The site on large ribosomal subunit protein uL23 poses a mixed chemical problem: exposed aliphatic and aromatic side chains lie between a basic N-terminal stretch and an acidic C-terminal tail. A binder has to cover the nonpolar surface while accommodating charges of both signs.

Target sequence: MEARDILKRPVITELSSEQMAEQKYTFEVDTRANKTEVKNAVETIFGVKVEKVNIMNYKGKKKRVGRYTGLTNKRRKAVVTLAEGEIELFEM

Starting antibody Fv: VH: EVQLVQSGGGLVQPGRSLRLSCTASGFTRPAKLISWVRQAPGKGLEWVGFIRNKAYGYTTEYAASVKGRFTISRDDSKSIAYLQMNSLKTEDTAVYYCTRTQRLEEYWGQGTLVTVSS VL: DVVMTQSPLSLPVTPGEPASISCRSSQSVVSSKGNDRLDWYLQKPGQSPQLLIYLASFLASGVPDRFSGSGSGTDFTLKISRVEAEDVGVYYCMQSVHSKPPTFGPGTKVDIK

Predicted structure:
């Protein structure tokens, strides 16, 4: 899996924004991605060093379509703690 | 909740000056980068310039079209950024947007119309 | 300055169908770190621009999976797998290689036909 296929998008919340000051970044990742793949992807895409990766899995939400109930898509998130560097949208 | 609220636009004659303001609220940290982007009526986006944060000495960069006439400044104690526009030309007529960039976050103000006309 | 071009400039679409927008730069937008410094913005009618994609292919926070970006060097593509009504607006590519002023493409107006 290519690094671009592993990292989908950052997750920006009040908590995750505060955590970025502590070098912790939250990403939505491919549901098949493991810790090693996430670490390698972040290091490759952003040119940083990763200390650790914590994986969190989310079940789909219940959703009604007519008289039927089903689950929305599953999601996987990773909290990536950097050993070195920062992740920025704009290089200063 | 975070917001960028812009003010200071209006109608001015060529050769005059105008100052735009961009006020931030709800942010816990000063932005690393504050940029100004403009859009002439019916046209695309044009970068105007930016100002870096204190760690980078508040250094600025400008588009060639405005360099020497426009000055970007910031007052982090008030969470306000300014665009001082001198020697305005009709070509400067546009909606002016301010933006704030920090890590993986980027926010845009609502835009302020500046009309430079005789 | 790096000149950015886009094709097409106007893209009428049918909801549910795919859409594709090309962006080309007059010079490489690869940074010293090897990243493609190519971003995509959407400006919906009456709104400020919003970031959709950065580093050519990485989705911004909250952007739906139907959006994707690809390309490298000087040739880039934004795709929408299934256009929705809320996707109408003008799409701009932008380069931000740190040694040059940022520049935008001319925009591609996506509208429902």

All structures and outcomes are computed rather than measured, with each effect inferred by comparing predicted interfaces. Binder residues carry H: or L: for the heavy or light chain, target residues have no prefix, and numbering is sequential along each chain. Each variant is built on and compared with the current lead, initially the starting design.

## Variant 1

With L:D36N/S61D, predicted affinity falls sharply, and both swaps are dropped. In the lead, L:D36 in CDR-L1 forms a salt bridge with R4, while L:S61 in CDR-L2 hydrogen-bonds to the backbone of P10 and I12. The variant cannot be placed reliably, so its contacts are unknown. Removing the charge that faces R4 could be costly, as could pressing a carboxylate against backbone carbonyls.

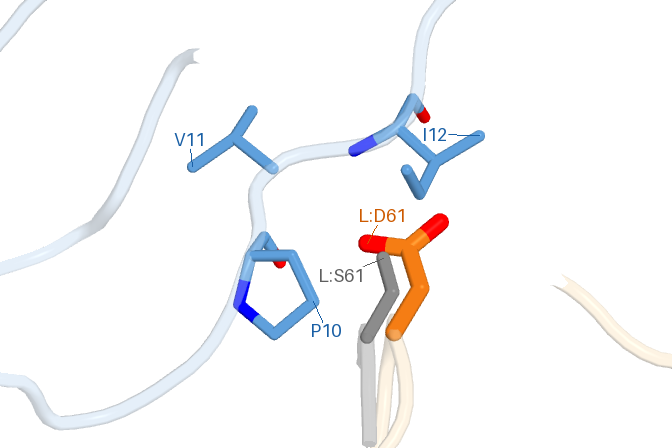
L:S61D overlaid on the earlier design's pose near P10, V11 and I12, with the old side chain gray, the new one orange and target residues blue. Throughout, dashed lines are the polar contacts of just the one model drawn; the discussion ignores those that don't recur across predictions.

## Variant 2

L:L55H/S57T ranks about the same as the lead and is not retained. In CDR-L2, histidine rests against F46 as leucine does, and threonine makes fuller contact with R4 than serine. Elsewhere, CDR-H3 loses some packing against M20 and Y25, so gains and losses may cancel.

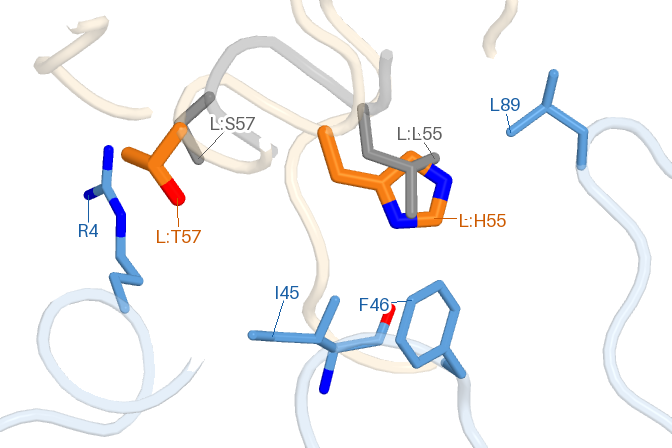
L:L55H/S57T with target residues R4, I45, F46 and L89.

## Variant 3

H:L33V/L104T/E105S is predicted to bind more weakly, leaving the lead unchanged. H:V33 preserves the contacts with F90 and M92. In CDR-H3, however, H:L104 nestles among P10, M20, Y25, F27, I87 and L89, whereas threonine reaches only P10. H:S105 also gives up the glutamate's hydrogen bond to S17 and most of its packing. New hydrogen bonds to E88 and Y25 form nearby, but apparently do not repay the lost nonpolar burial.

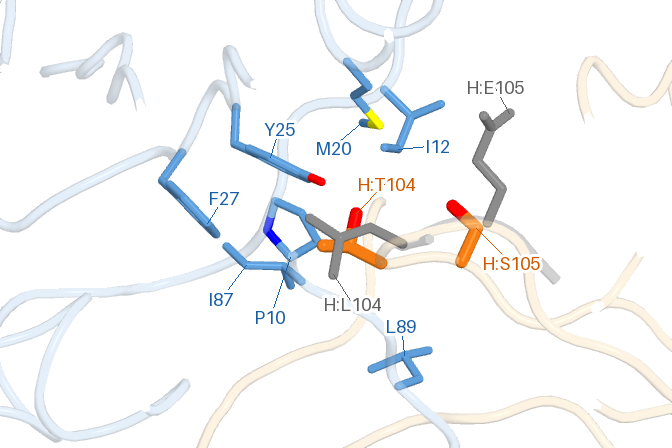
H:L104T/E105S among P10, I12, M20, Y25, F27, I87 and L89.

## Variant 4

Predicted affinity rises with H:R52K/L:K33R, which becomes the current lead. H:K52 keeps the arginine's contact with M92. In CDR-L1, where L:K33 only grazes F46 and E91, L:R33 lies against F46, G47 and E91 and forms a salt bridge with the last. L:S31 and L:N35 also gain hydrogen bonds to E91. The reach and broad face of the guanidinium group plausibly help, although neither swap is tested alone.

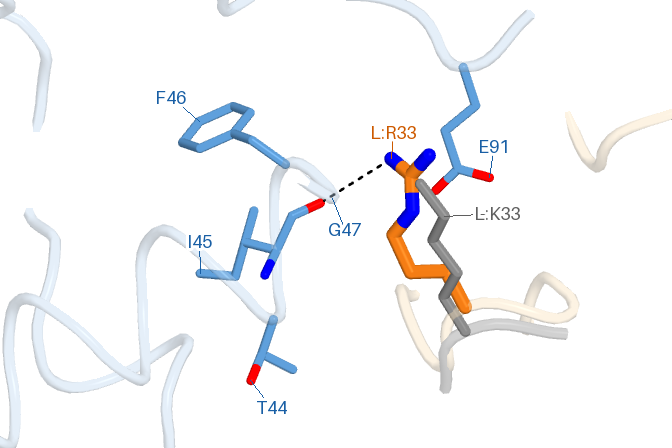
L:K33R near F46, G47 and E91, with the earlier binder superposed on the variant's pose.

## Variant 5

L:F58I/H98K is expected to be a stronger binder, and both swaps carry forward. In CDR-L3, a marginal histidine contact gives way to a lysine that packs against the terminal M92 and hydrogen-bonds to its backbone. In CDR-L2, L:F58 covers L7 through P10, F27 and F46, while isoleucine merely brushes L7 through P10. A better hold on the acidic tail may outweigh that loss, but the contributions are not separated.

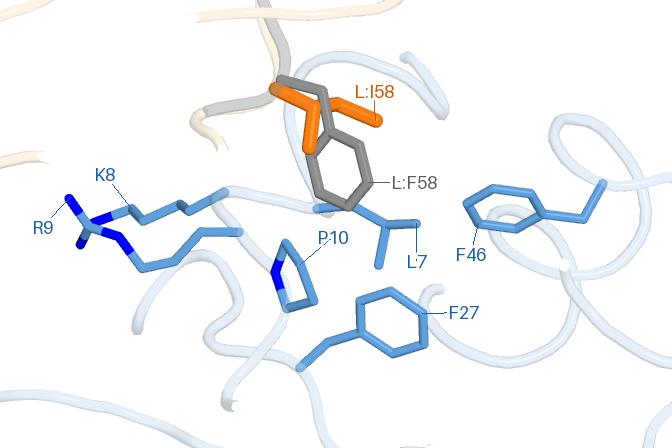
L:F58I beside L7, K8, R9, P10, F27 and F46.

## Variant 6

L:N35Y/K98T ranks worse and is set aside. Tyrosine lies against the helical residues T44 and I45 but lacks the asparagine's hydrogen bond to the I45 backbone. L:T98 bonds to E91 in place of the lysine's contacts with M92. Both swaps thus remove a bond to the target's main chain, a possible reason for the decline.

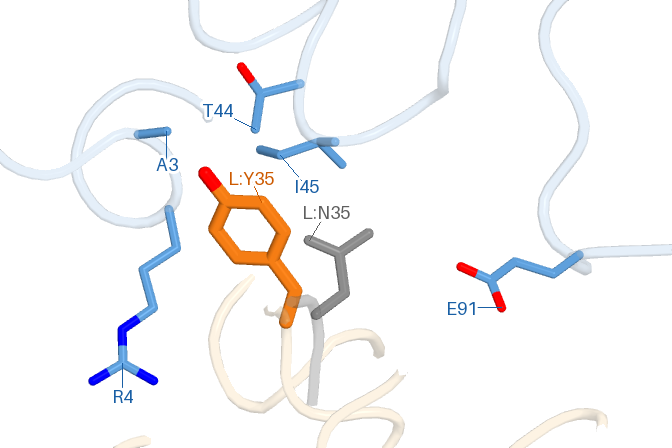
L:N35Y with A3, R4, T44, I45 and E91.

## Variant 7

By the model, L:R33L/N35S/K98Y is far less likely to bind, so the lead stands. Before the swaps, L:R33 and L:N35 both hydrogen-bond to the I45 backbone, L:R33 pairs with E91, and L:K98 holds M92. No dependable arrangement emerges afterward. Disturbing these polar contacts together, while removing positive charge near the acidic tail, is a plausible cause.

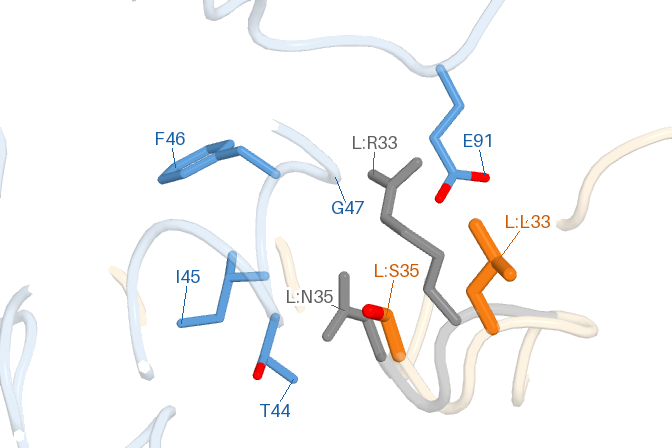
L:R33L/N35S overlaid on the earlier design's pose near I45, F46, G47 and E91.

## Variant 8

H:L33R/L:L59S leaves predicted affinity essentially level and is not adopted. H:R33 replaces faint contacts with F90 and M92 by a hydrogen bond to the E91 backbone, while L:K98 loses its bond to M92. L:S59 keeps both the contact with R9 and the main-chain hydrogen bond with K8, an interaction that does not directly use the leucine side chain.

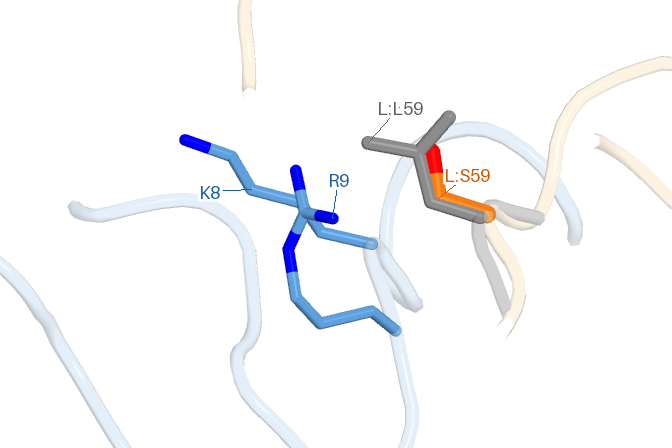
L:L59S next to K8 and R9.

## Variant 9

L:D36P/S57Y is expected to be a much weaker binder and is discarded. Proline abolishes the salt bridge with R4 and only skims I45 and F46. Tyrosine packs against R4 and I45, where serine makes little contact, but supplies no countercharge. As in variant 1, a large decline accompanies loss of L:D36, suggesting that this ion pair matters, though proline may also strain the loop.

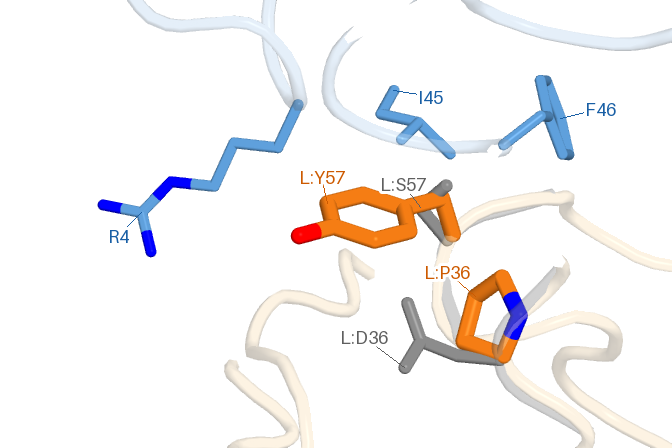
L:D36P/S57Y near R4, I45 and F46, with the earlier binder superposed on the variant's pose.

## Variant 10

Predicted affinity drops steeply for H:Y56V/L:S31Y/L:L59E, and no swap is kept. In the lead, H:Y56 covers M92, L:S31 lies at the edge of E91, and L:L59 runs alongside K8 and R9. The variant's placement is too uncertain for contacts to explain the result. Less cover for M92 and crowding near E91 are both possibilities.

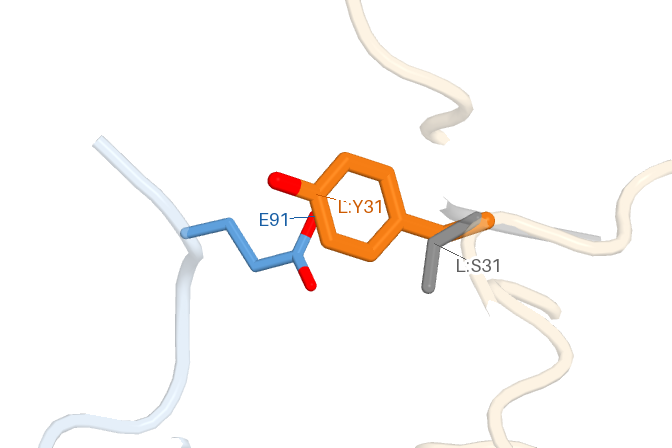
L:S31Y beside E91, overlaid on the earlier design's pose.

## Variant 11

H:K32E/R103L ranks roughly even with the lead, which stays. H:E32 loses the lysine's salt bridges with E86 and E88. H:L103 still meets M20 but lacks the arginine's pairing with E86 and its backbone bonds to E88 and L89. New contacts elsewhere with Y25, F90 and M92 may compensate, or these ion pairs may contribute little.

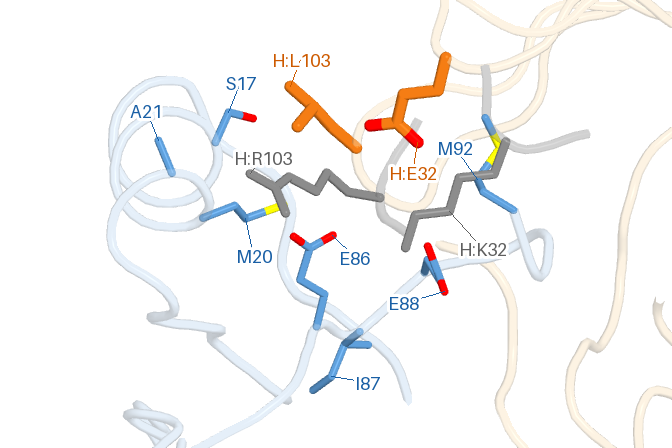
H:K32E/R103L with target residues including M20, E86, E88 and M92.

## Variant 12

H:R29S/L:S31D/L:Y54F is predicted to bind more tightly and takes over as the current lead. The framework residue L:F54 keeps the tyrosine's contacts with P10 and L89, and shedding the hydroxyl may suit that nonpolar patch. Packing also appears between H:L104 and L89, and between H:K32 and F90. Yet H:S29 gives up a salt bridge with E86, L:D31 presses against the like-charged E91, and L:R33 loses its bridge to E91. Improved packing may dominate, but no single swap can be credited.

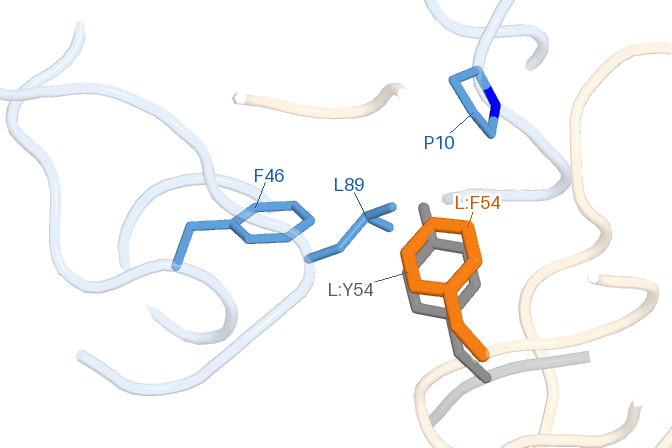
L:Y54F among P10, F46 and L89.

## Variant 13

The model makes H:Y56L/L:L59R less likely to bind, and the lead is retained. H:L56 still contacts M92. L:R59 preserves the backbone bond with K8 but brings positive charge close to R9. That repulsion, along with lost packing on L89 and F90, could account for the decline despite added salt bridges to E91.

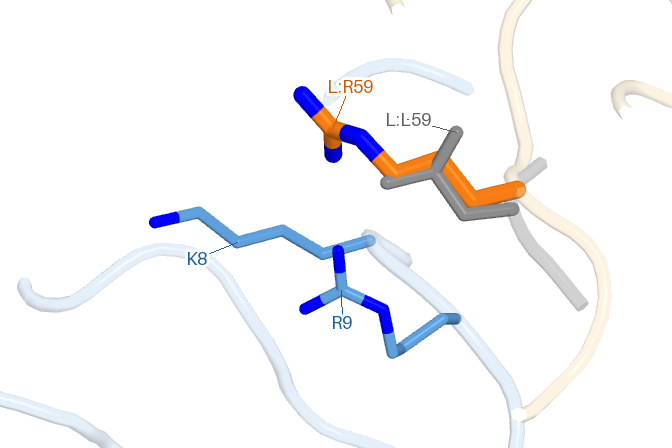
L:L59R alongside K8 and R9.

## Variant 14

Predicted affinity falls with H:L104F/E105G, so neither swap carries forward. Phenylalanine occupies the leucine's hydrophobic patch, adding I12 and F46 but losing L89. Glycine removes the glutamate's packing against I12 and may loosen CDR-H3. The wider reach of the ring is evidently insufficient in this pairing, though either swap could be responsible.

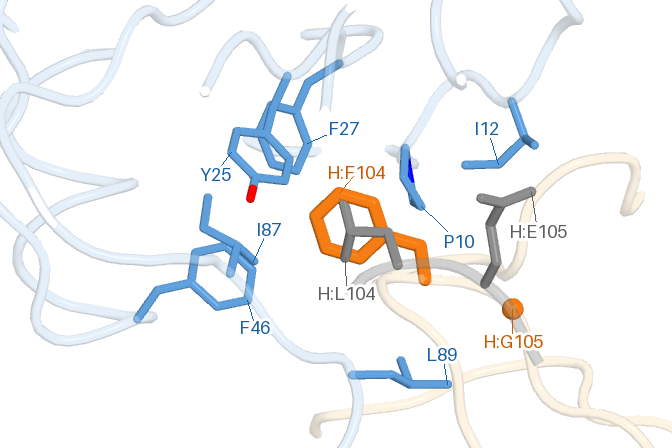
H:L104F/E105G amid P10, I12, Y25, F27, F46, I87 and L89.

## Variant 15

H:K52S/L:I58S ranks far worse and is rejected. In the lead, H:K52 rests on M92 and L:I58 lightly borders L7 through P10; the variant has no trustworthy modelled complex. Those modest contacts do not readily explain so large a fall, although serine removes nonpolar bulk at both positions.

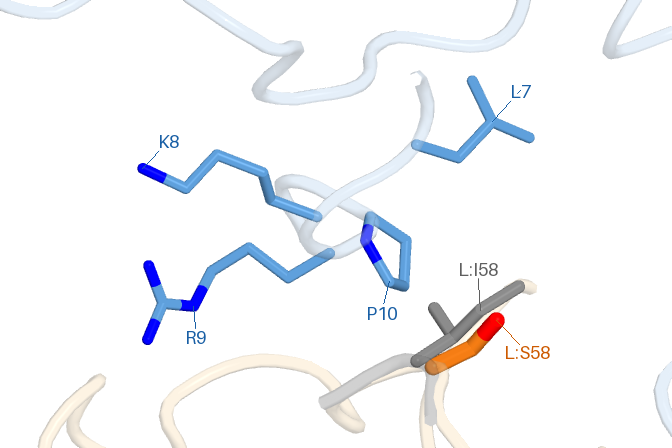
L:I58S overlaid on the earlier design's pose near L7, K8, R9 and P10.

## Final design and site preferences

The best design is variant 12, which ranks far above the start and has a confidently predicted interface. It carries H:R29S/R52K and L:S31D/K33R/Y54F/F58I/H98K.

Final sequence: VH: EVQLVQSGGGLVQPGRSLRLSCTASGFTSPAKLISWVRQAPGKGLEWVGFIKNKAYGYTTEYAASVKGRFTISRDDSKSIAYLQMNSLKTEDTAVYYCTRTQRLEEYWGQGTLVTVSS VL: DVVMTQSPLSLPVTPGEPASISCRSSQSVVDSRGNDRLDWYLQKPGQSPQLLIFLASILASGVPDRFSGSGSGTDFTLKISRVEAEDVGVYYCMQSVKSKPPTFGPGTKVDIK

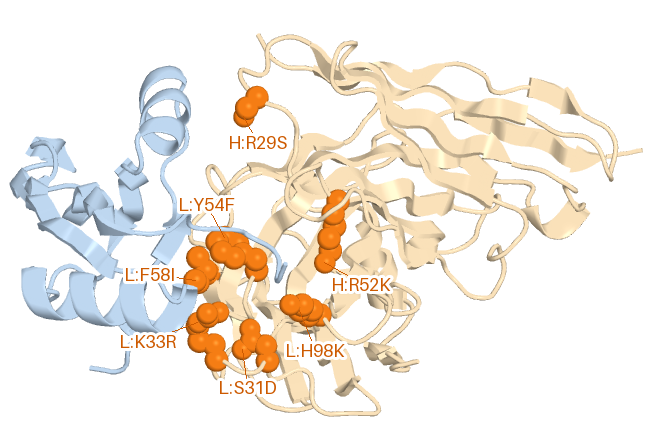
The whole final complex, with the target pale blue, the binder pale orange and side chains that differ from the start as orange spheres.

The predictions favor a nonpolar center, with leucine at H:104 against P10, Y25, F27, I87 and L89, supported by phenylalanine at L:54 and by H:E105 against I12. On the basic side, they favor aspartate at L:36 facing R4, a neutral residue at L:59 and a small hydrogen-bonding serine at L:61. L:D65 pairs with R9 and R75 but is never varied. Around I45 and F46, the preferred residues are arginine at L:33 and asparagine at L:35, while the long or aromatic side chains of L:K98, H:K52 and H:Y56 surround M92.

Because swaps always come in groups, these preferences remain inferences. The predictions argue against removing the partner of R4, placing charge at L:59 or L:61, shrinking H:104 and H:105, or cutting both H:52 and L:58 to serine. Salt bridges to the acidic tail are a poor guide to predicted affinity; the better-ranked designs combine nonpolar cover with hydrogen bonds to the target's backbone.